# Designing a minibinder for an acyl carrier-related protein

A leucine stands out from a helix in the middle of the target site, offering a hydrophobic surface with a tyrosine and a histidine close by. The target is a peptide maturation system acyl carrier-related protein from Eubacteriales, and the binder is an 83-residue minibinder. Nothing here is measured: every structure and every effect on binding is computed.

Target sequence: MNIEVINEKLLKIFESRFDMDLSESWEEVQDEHFLGSKMRMAPRDLLYLHSDIEKEFNIKISQEHIISGKFNSLNNIINIISYGLKEKESEVEGKKVS

Starting binder: SESEFEKVVEKFKEYVEKYQSDELVKLFKKLVKKVPKKSPEEAERVASWLTIALNAAKDVPFDPESEKEDAEEFLETILELLD

Co-folded model of the target and the binder:
């Protein structure tokens, strides 16, 4: 799954879940902390976001990324999603190699 | 895993005890009692949610009233998502 598809799915999640239209502000806010002054999300919103991402992308978000505090901005979330998708692909390839 | 959930619960317990709130303790005890009845996958998801809550508390400027309300909202939301 390429980056453009990941971004499109995230835009839809933010619109449907939080009534936020990020399409025109993406570049301005992509590195902003979700709880910060520009995004102004509530702490409980992050729980819904985690649940929606795992469902939409059919991935398991690594606890290492969560423990390291990376579940806090759009760019960090994109990296987490990319890692989860690669791990899902490696699971299939690991099965072939072994 | 149960081990990762137990580790995060210990850390979150310290956070809950900080505020001396009967409602917060009540919600936390309800969660701890409910999770062992869930699948290992569900328990891991709760561990992730509690970790997100702990990180949010570190990332936002300290405000005791806001932190207590956020902790209550976290626990209520986790209990809702488990249903």
């Amino acid at each position: 799954m390429n980056i453009e598809v990941i971004n499109e799915k995230l835009l839809k999640i933010f619109e449907s879940r939080f009534d936020m239209d990020l399409s025109e502000s993406w570049e301005e806010v992509q590195d902003e902390h979700f709880l910060g002054s520009k995004m102004r999300m509530a702490p409980r919103d992050l729980l819904y976001l985690h649940s929606d991402i795992e469902k939409e992308f059919n991935i398991k978000i690594s606890q290492e990324h969560i423990i390291s505090g990376k579940f806090n901005s759009l760019n960090n979330i994109i990296n987490i999603i990319s890692y989860g998708l690669k791990e899902k692909e490696s699971e299939v390839e690991g099965k072939k190699v072994s | 895993s149960e081990s990762e959930f137990e580790k995060v619960v210990e850390k979150f317990k310290e956070y809950v005890e900080k505020y001396q709130s009967d409602e917060l303790v009540k919600l936390f005890k309800k969660l701890v009692k409910k999770v062992p009845k869930k699948s290992p996958e569900e328990a891991e998801r709760v561990a992730s949610w509690l970790t997100i809550a702990l990180n949010a508390a570190k990332d936002v400027p300290f405000d005791p009233e806001s932190e207590k309300e956020d902790a209550e909202e976290f626990l209520e939301t986790i209990l809702e998502l488990l249903d």

That leucine is the target's Leu47. The binder surrounds it with Trp49 and Ile52 from helix 3 and Phe74, Thr77, Ile78 and Leu81 from helix 4. Each variant edits the incumbent, the best binder so far, and its edits carry forward only if it ranks higher.

## Variant 1

What happens on changing asparagine 55 to leucine in helix 3?

Prediction: The variant ranks about level with the starting design. Asn55 hydrogen-bonds to the backbone of target Ile66, whereas leucine can only rest against that residue. New binder contacts with target Gln63 and the Ile61 backbone may offset the lost bond.

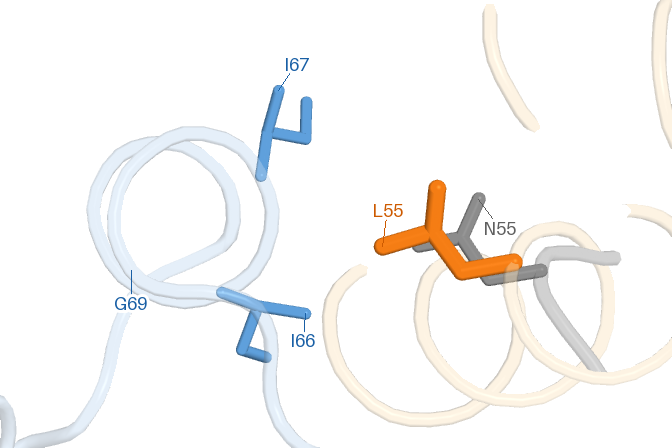
Asparagine 55 (gray) to leucine (orange), with target Ile66, Ile67 and Gly69 in blue. The close-ups each come from a single predicted structure, whose polar contacts are dashed; the text follows the consensus of the predictions, so the two can differ.

## Variant 2

What does tryptophan 49 to phenylalanine do in helix 3?

Prediction: The edit is predicted to impair binding. Both rings lie against target Leu47 and His50, but phenylalanine lacks the indole NH and loses the hydrogen bond to His50. That bond may matter in the setting of the starting design.

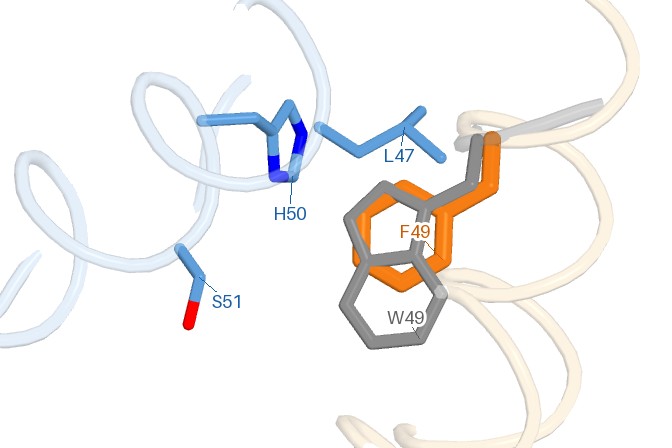
Tryptophan 49 to phenylalanine, beside target Leu47, His50 and Ser51.

## Variant 3

How do glutamate 44 to methionine and isoleucine 52 to lysine, both in helix 3, fare together?

Prediction: This variant is expected to be a far weaker binder. In the incumbent, Glu44 forms a salt bridge with target Lys60, and Ile52 nestles among target Leu46, Leu47, His50, Ile66 and Phe71. The variant cannot be placed reliably on the target, so its contacts are unknown. Burying a charge in that largely hydrophobic pocket is a likely cause, though neither edit is tested alone.

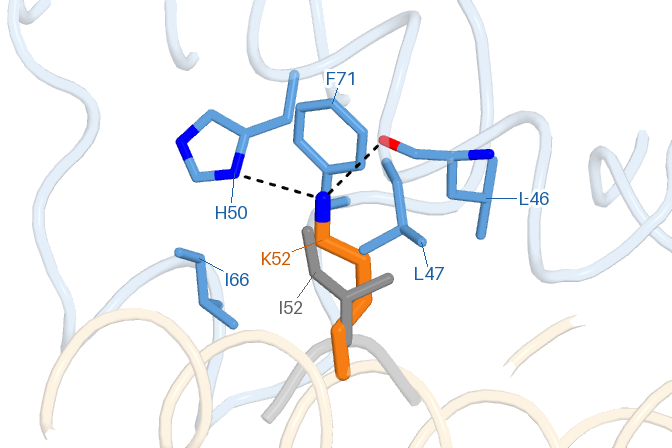
Isoleucine 52 to lysine, with target Leu46, Leu47, His50, Ile66 and Phe71.

## Variant 4

What follows from asparagine 55 to glutamine and aspartate 59 to tyrosine in helix 3?

Prediction: The pair is predicted to improve binding, and this variant becomes the incumbent. The longer Gln55 hydrogen-bonds to the target backbone at Ile67 as well as Ile66. Tyr59 gives up aspartate's hydrogen bond to target His33 but spreads across His33, Leu35 and Gly36, while binder Val60 leaves Leu35. The extra backbone bond, the broader cover of the loop, or both could be responsible.

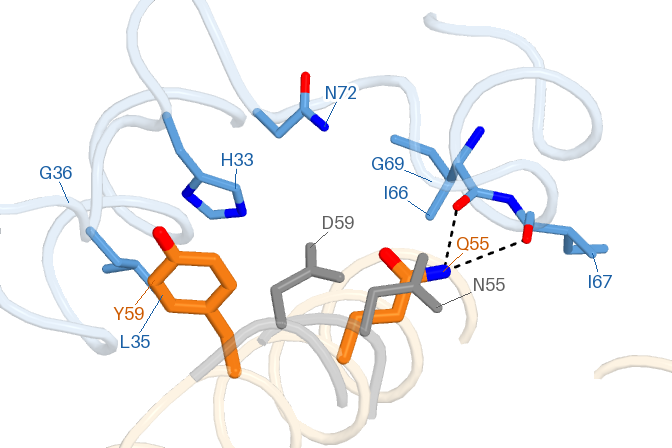
Asparagine 55 to glutamine and aspartate 59 to tyrosine, with target His33, Leu35, Gly36, Ile66 and Ile67.

## Variant 5

What is the effect of tyrosine 59 to tryptophan?

Prediction: Expected binding stays about the same, so Tyr59 remains. Tryptophan covers the same three target loop residues and adds a hydrogen bond to His33. Tyrosine may already supply most of the packing this loop can use.

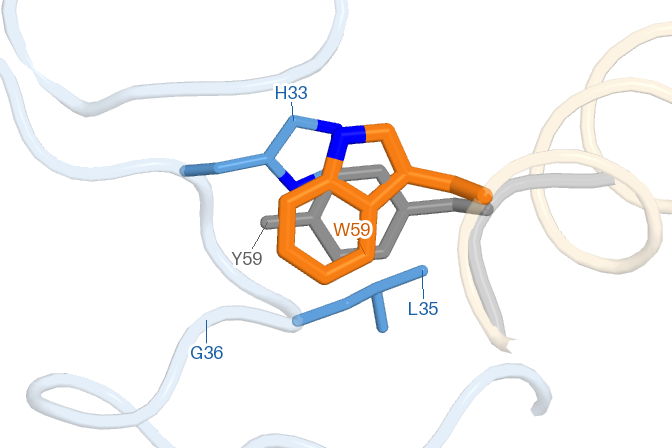
Tyrosine 59 to tryptophan, against target His33, Leu35 and Gly36.

## Variant 6

What comes of serine 48 to lysine in helix 3 with threonine 77 to valine in helix 4?

Prediction: The variant ranks alongside the incumbent. Ser48 touches only target Ile66; Lys48 also reaches His50, Gln63 and the Ile61 backbone, and forms a salt bridge with Glu54. Binder Arg45 loses its own bridge to Glu54, suggesting an exchange with little net gain. Val77 keeps threonine's packing on target Leu47 and Tyr48, and touches Arg44 without the former hydrogen bond.

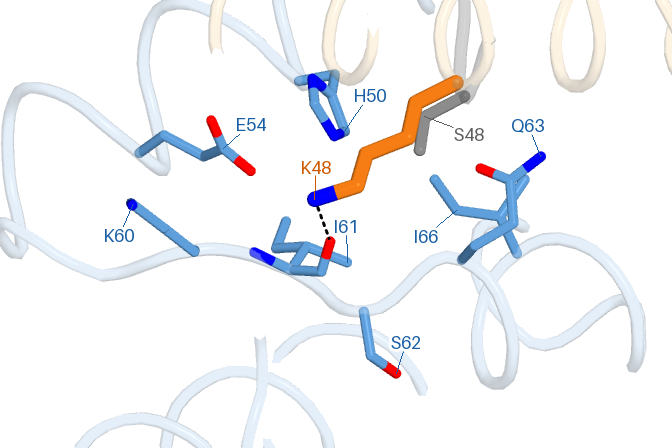
Serine 48 to lysine, near target His50, Glu54, Ile61, Gln63 and Ile66.

## Variant 7

How does the complex respond to isoleucine 52 to valine?

Prediction: Its computed stability is essentially unchanged. One carbon smaller, valine loses target His50 but still meets Leu46, Leu47, Ile66 and Phe71. Binder Trp49 also loses target Leu47, and binder Gln55 its bond to Ile66. Keeping the pocket's hydrophobic contacts appears to be enough.

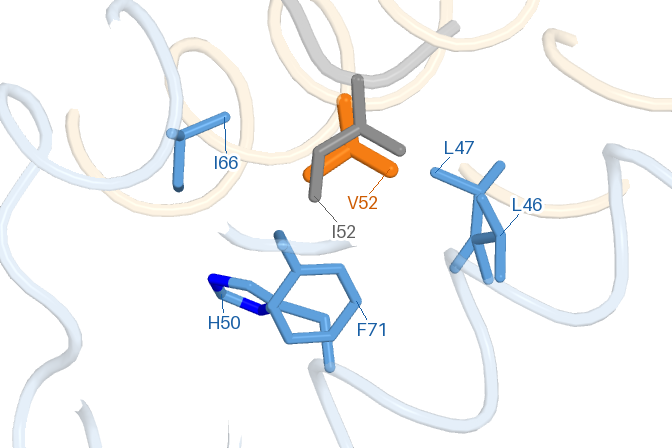
Isoleucine 52 to valine, among target Leu46, Leu47, His50, Ile66 and Phe71.

## Variant 8

What if glutamate 4 to phenylalanine, in helix 1, accompanies serine 48 to lysine?

Prediction: No clear change in binding is expected. Glu4 only grazes target Gln63 and Ile67, while Phe4 lies against both. Lys48 retains target Ile66 and adds Gln63 and a bond to the Ile61 backbone. Binder Thr51 loses target Ile67, so the new packing may partly replace the old.

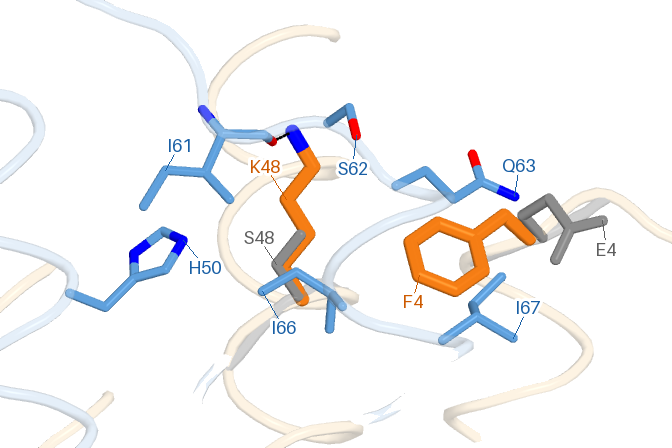
Glutamate 4 to phenylalanine and serine 48 to lysine, with target Ile61, Gln63, Ile66 and Ile67.

## Variant 9

What does phenylalanine 74 to valine do in helix 4?

Prediction: The edit is predicted to stabilize the complex, and Val74 joins the incumbent. Phe74 contacts target Pro43, Arg44 and Leu47, and valine keeps only Pro43 and Leu47. The contacts alone do not explain the gain; perhaps a compact side chain fits more easily against this target helix.

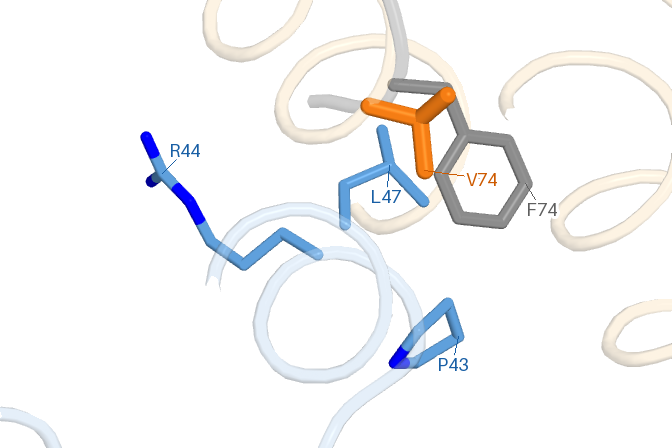
Phenylalanine 74 to valine, facing target Pro43, Arg44 and Leu47.

## Variant 10

How does arginine 45 to lysine fare in helix 3?

Prediction: The ranking hardly moves. Either side chain forms a salt bridge with target Glu54, which suggests that the shape of the positive group matters little here.

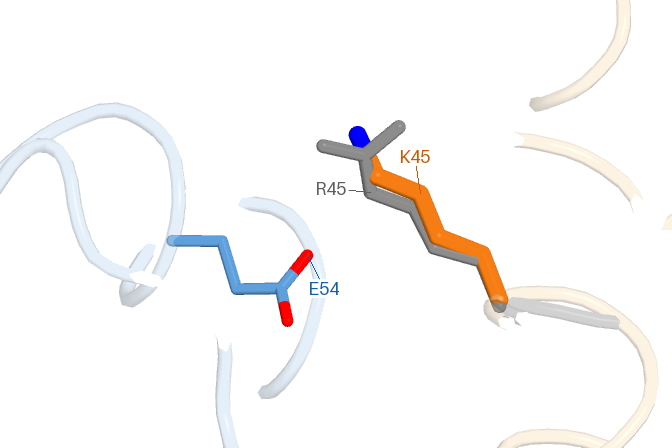
Arginine 45 to lysine, opposite target Glu54.

## Variant 11

What follows from tyrosine 59 to arginine together with leucine 81 to arginine in helix 4?

Prediction: The variant ranks lower. Arg59 keeps tyrosine's contacts with target His33 and Leu35 and adds a hydrogen bond to His33. Leu81 lies against target Leu47, Tyr48 and Ser51, whereas Arg81 retains only Tyr48 and approaches the target's positive Arg17. Binder Glu80 also loses its packing on Tyr48. Repulsion and lost packing around position 81 are plausible causes, but the two edits are not separated.

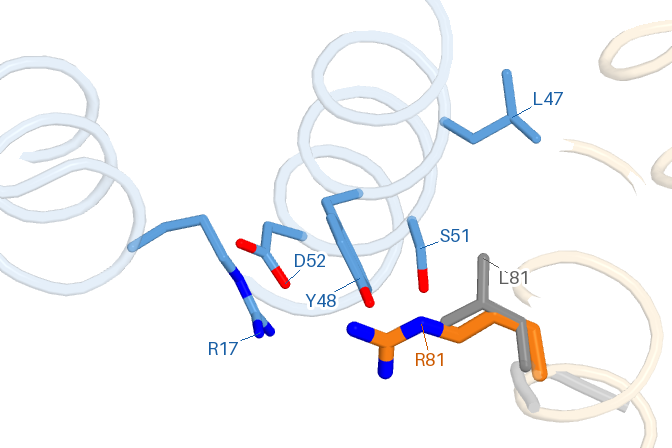
Leucine 81 to arginine, near target Arg17, Leu47, Tyr48 and Ser51.

## Variant 12

What happens when glutamate 4 to phenylalanine is paired with tryptophan 49 to phenylalanine?

Prediction: Binding is expected to match the incumbent's. Phe4 again settles on target Gln63 and Ile67 as binder Thr51 loses Ile67. Phe49 keeps target Leu47 and His50 without the hydrogen bond, and binder Glu44 gains a bond to target Gln63. This pair alone cannot show whether the edits cancel or are each neutral.

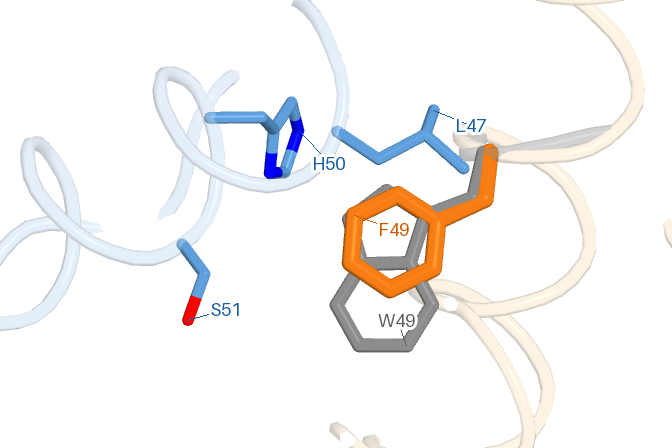
Tryptophan 49 to phenylalanine, with target Leu47, His50 and Ser51.

## Variant 13

What comes of glutamate 14 to alanine in helix 1 with aspartate 70 to threonine in helix 4?

Prediction: The pair leaves predicted binding much as it is. Position 14 has no lasting target contact in either form, and Thr70 touches target Pro43 as aspartate does. Binder Tyr59 gains a hydrogen bond to target His33, while binder Val74 loses Pro43. Neither negative charge appears essential.

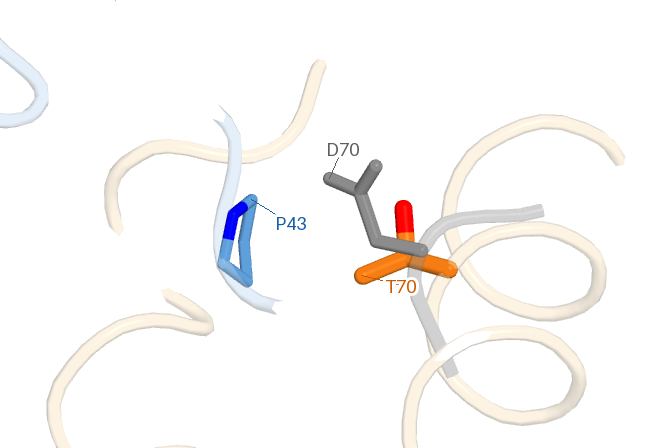
Aspartate 70 to threonine, next to target Pro43.

## Variant 14

How do glutamate 4 to phenylalanine and threonine 77 to valine fare together?

Prediction: They rank about even with the incumbent. Phe4 once more covers target Gln63 and Ile67, and binder Thr51 once more loses Ile67. Val77 stays on target Leu47 and Tyr48 but cannot hydrogen-bond to Arg44. The added aromatic surface again seems to redistribute packing.

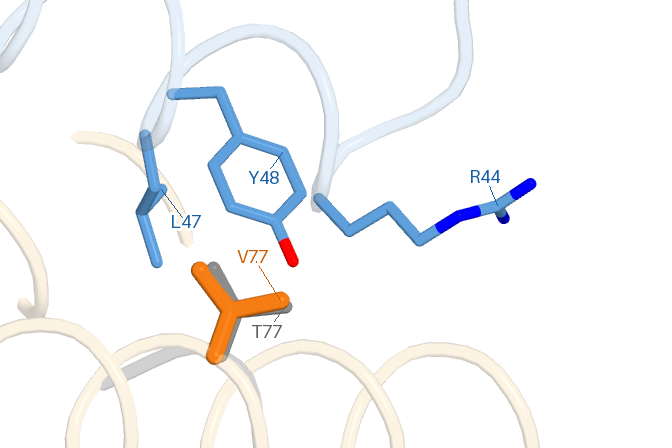
Threonine 77 to valine, beside target Arg44, Leu47 and Tyr48.

## Variant 15

What is the effect of glutamate 69 to lysine with threonine 77 to valine, both in helix 4?

Prediction: The variant is expected to be neither a stronger nor a weaker binder. Position 69 makes no persistent target contact with either charge, which probably explains its tolerance. Val77 again keeps target Leu47 and Tyr48 and gives up the Arg44 bond.

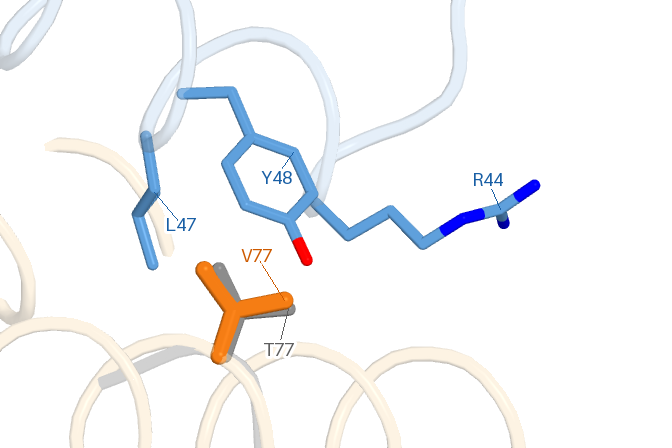
Threonine 77 to valine, facing target Arg44, Leu47 and Tyr48.

## Variant 16

What does threonine 77 to valine do alone?

Prediction: Modelled binding holds steady. Replacing the hydroxyl with a methyl removes the bond to target Arg44 but preserves the branched shape against Leu47 and Tyr48. Binder Glu73 gains a salt bridge to Arg44 here, but the other Val77 variants hold level without that gain, so the hydroxyl looks dispensable.

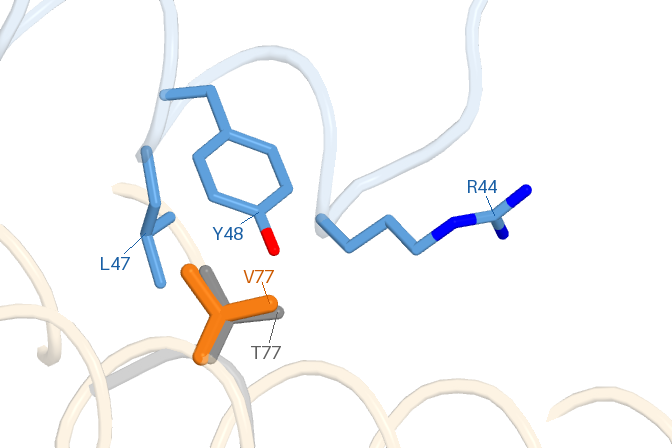
Threonine 77 to valine, with target Arg44, Leu47 and Tyr48.

## Variant 17

What does tryptophan 49 to phenylalanine do alone in the current incumbent?

Prediction: The two designs rank about the same. As in variant 2, packing on target Leu47 and His50 survives and the hydrogen bond goes, yet this time there is no clear cost. With Gln55, Tyr59 and Val74 present, the interface may depend less on tryptophan, though the local contacts do not show why.

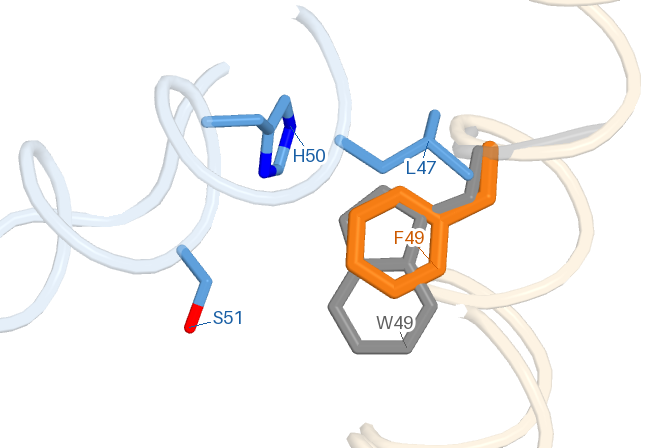
Tryptophan 49 to phenylalanine, against target Leu47, His50 and Ser51.

## The final design

The best design is variant 9, which carries asparagine 55 to glutamine, aspartate 59 to tyrosine and phenylalanine 74 to valine. It ranks far higher than the start, and its interface is predicted with confidence.

Final binder: SESEFEKVVEKFKEYVEKYQSDELVKLFKKLVKKVPKKSPEEAERVASWLTIALQAAKYVPFDPESEKEDAEEVLETILELLD

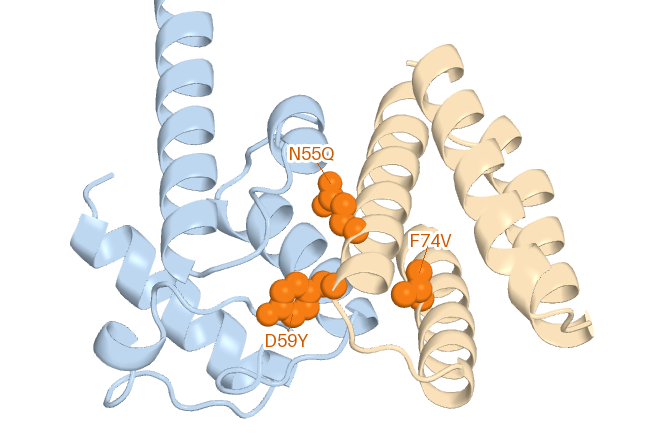
The final complex, with the target pale blue, the binder pale orange and the side chains that differ from the start as orange spheres.

## What this target wants

The predictions favor a hydrophobic core around target Leu47, built from binder positions 49, 52, 74, 77, 78 and 81. Position 52 takes isoleucine or valine, position 77 takes threonine or valine, and position 74 does better with valine than phenylalanine. Tryptophan is the safer ring at 49, since phenylalanine matches it only in the later design.

At the rim, the favored combination is Gln55, bonding to the backbone of target Ile66 and Ile67, with tyrosine or tryptophan at 59 over target His33 and Leu35. The best design also keeps binder Glu44 opposite target Lys60 and a positive charge at 45 opposite target Glu54. Extra contacts from binder positions 4 and 48 bring no predicted gain.

The predictions argue against a charge in the pocket at binder position 52, or a positive side chain at 81 near target Arg17, although both cautions are inferred from paired edits.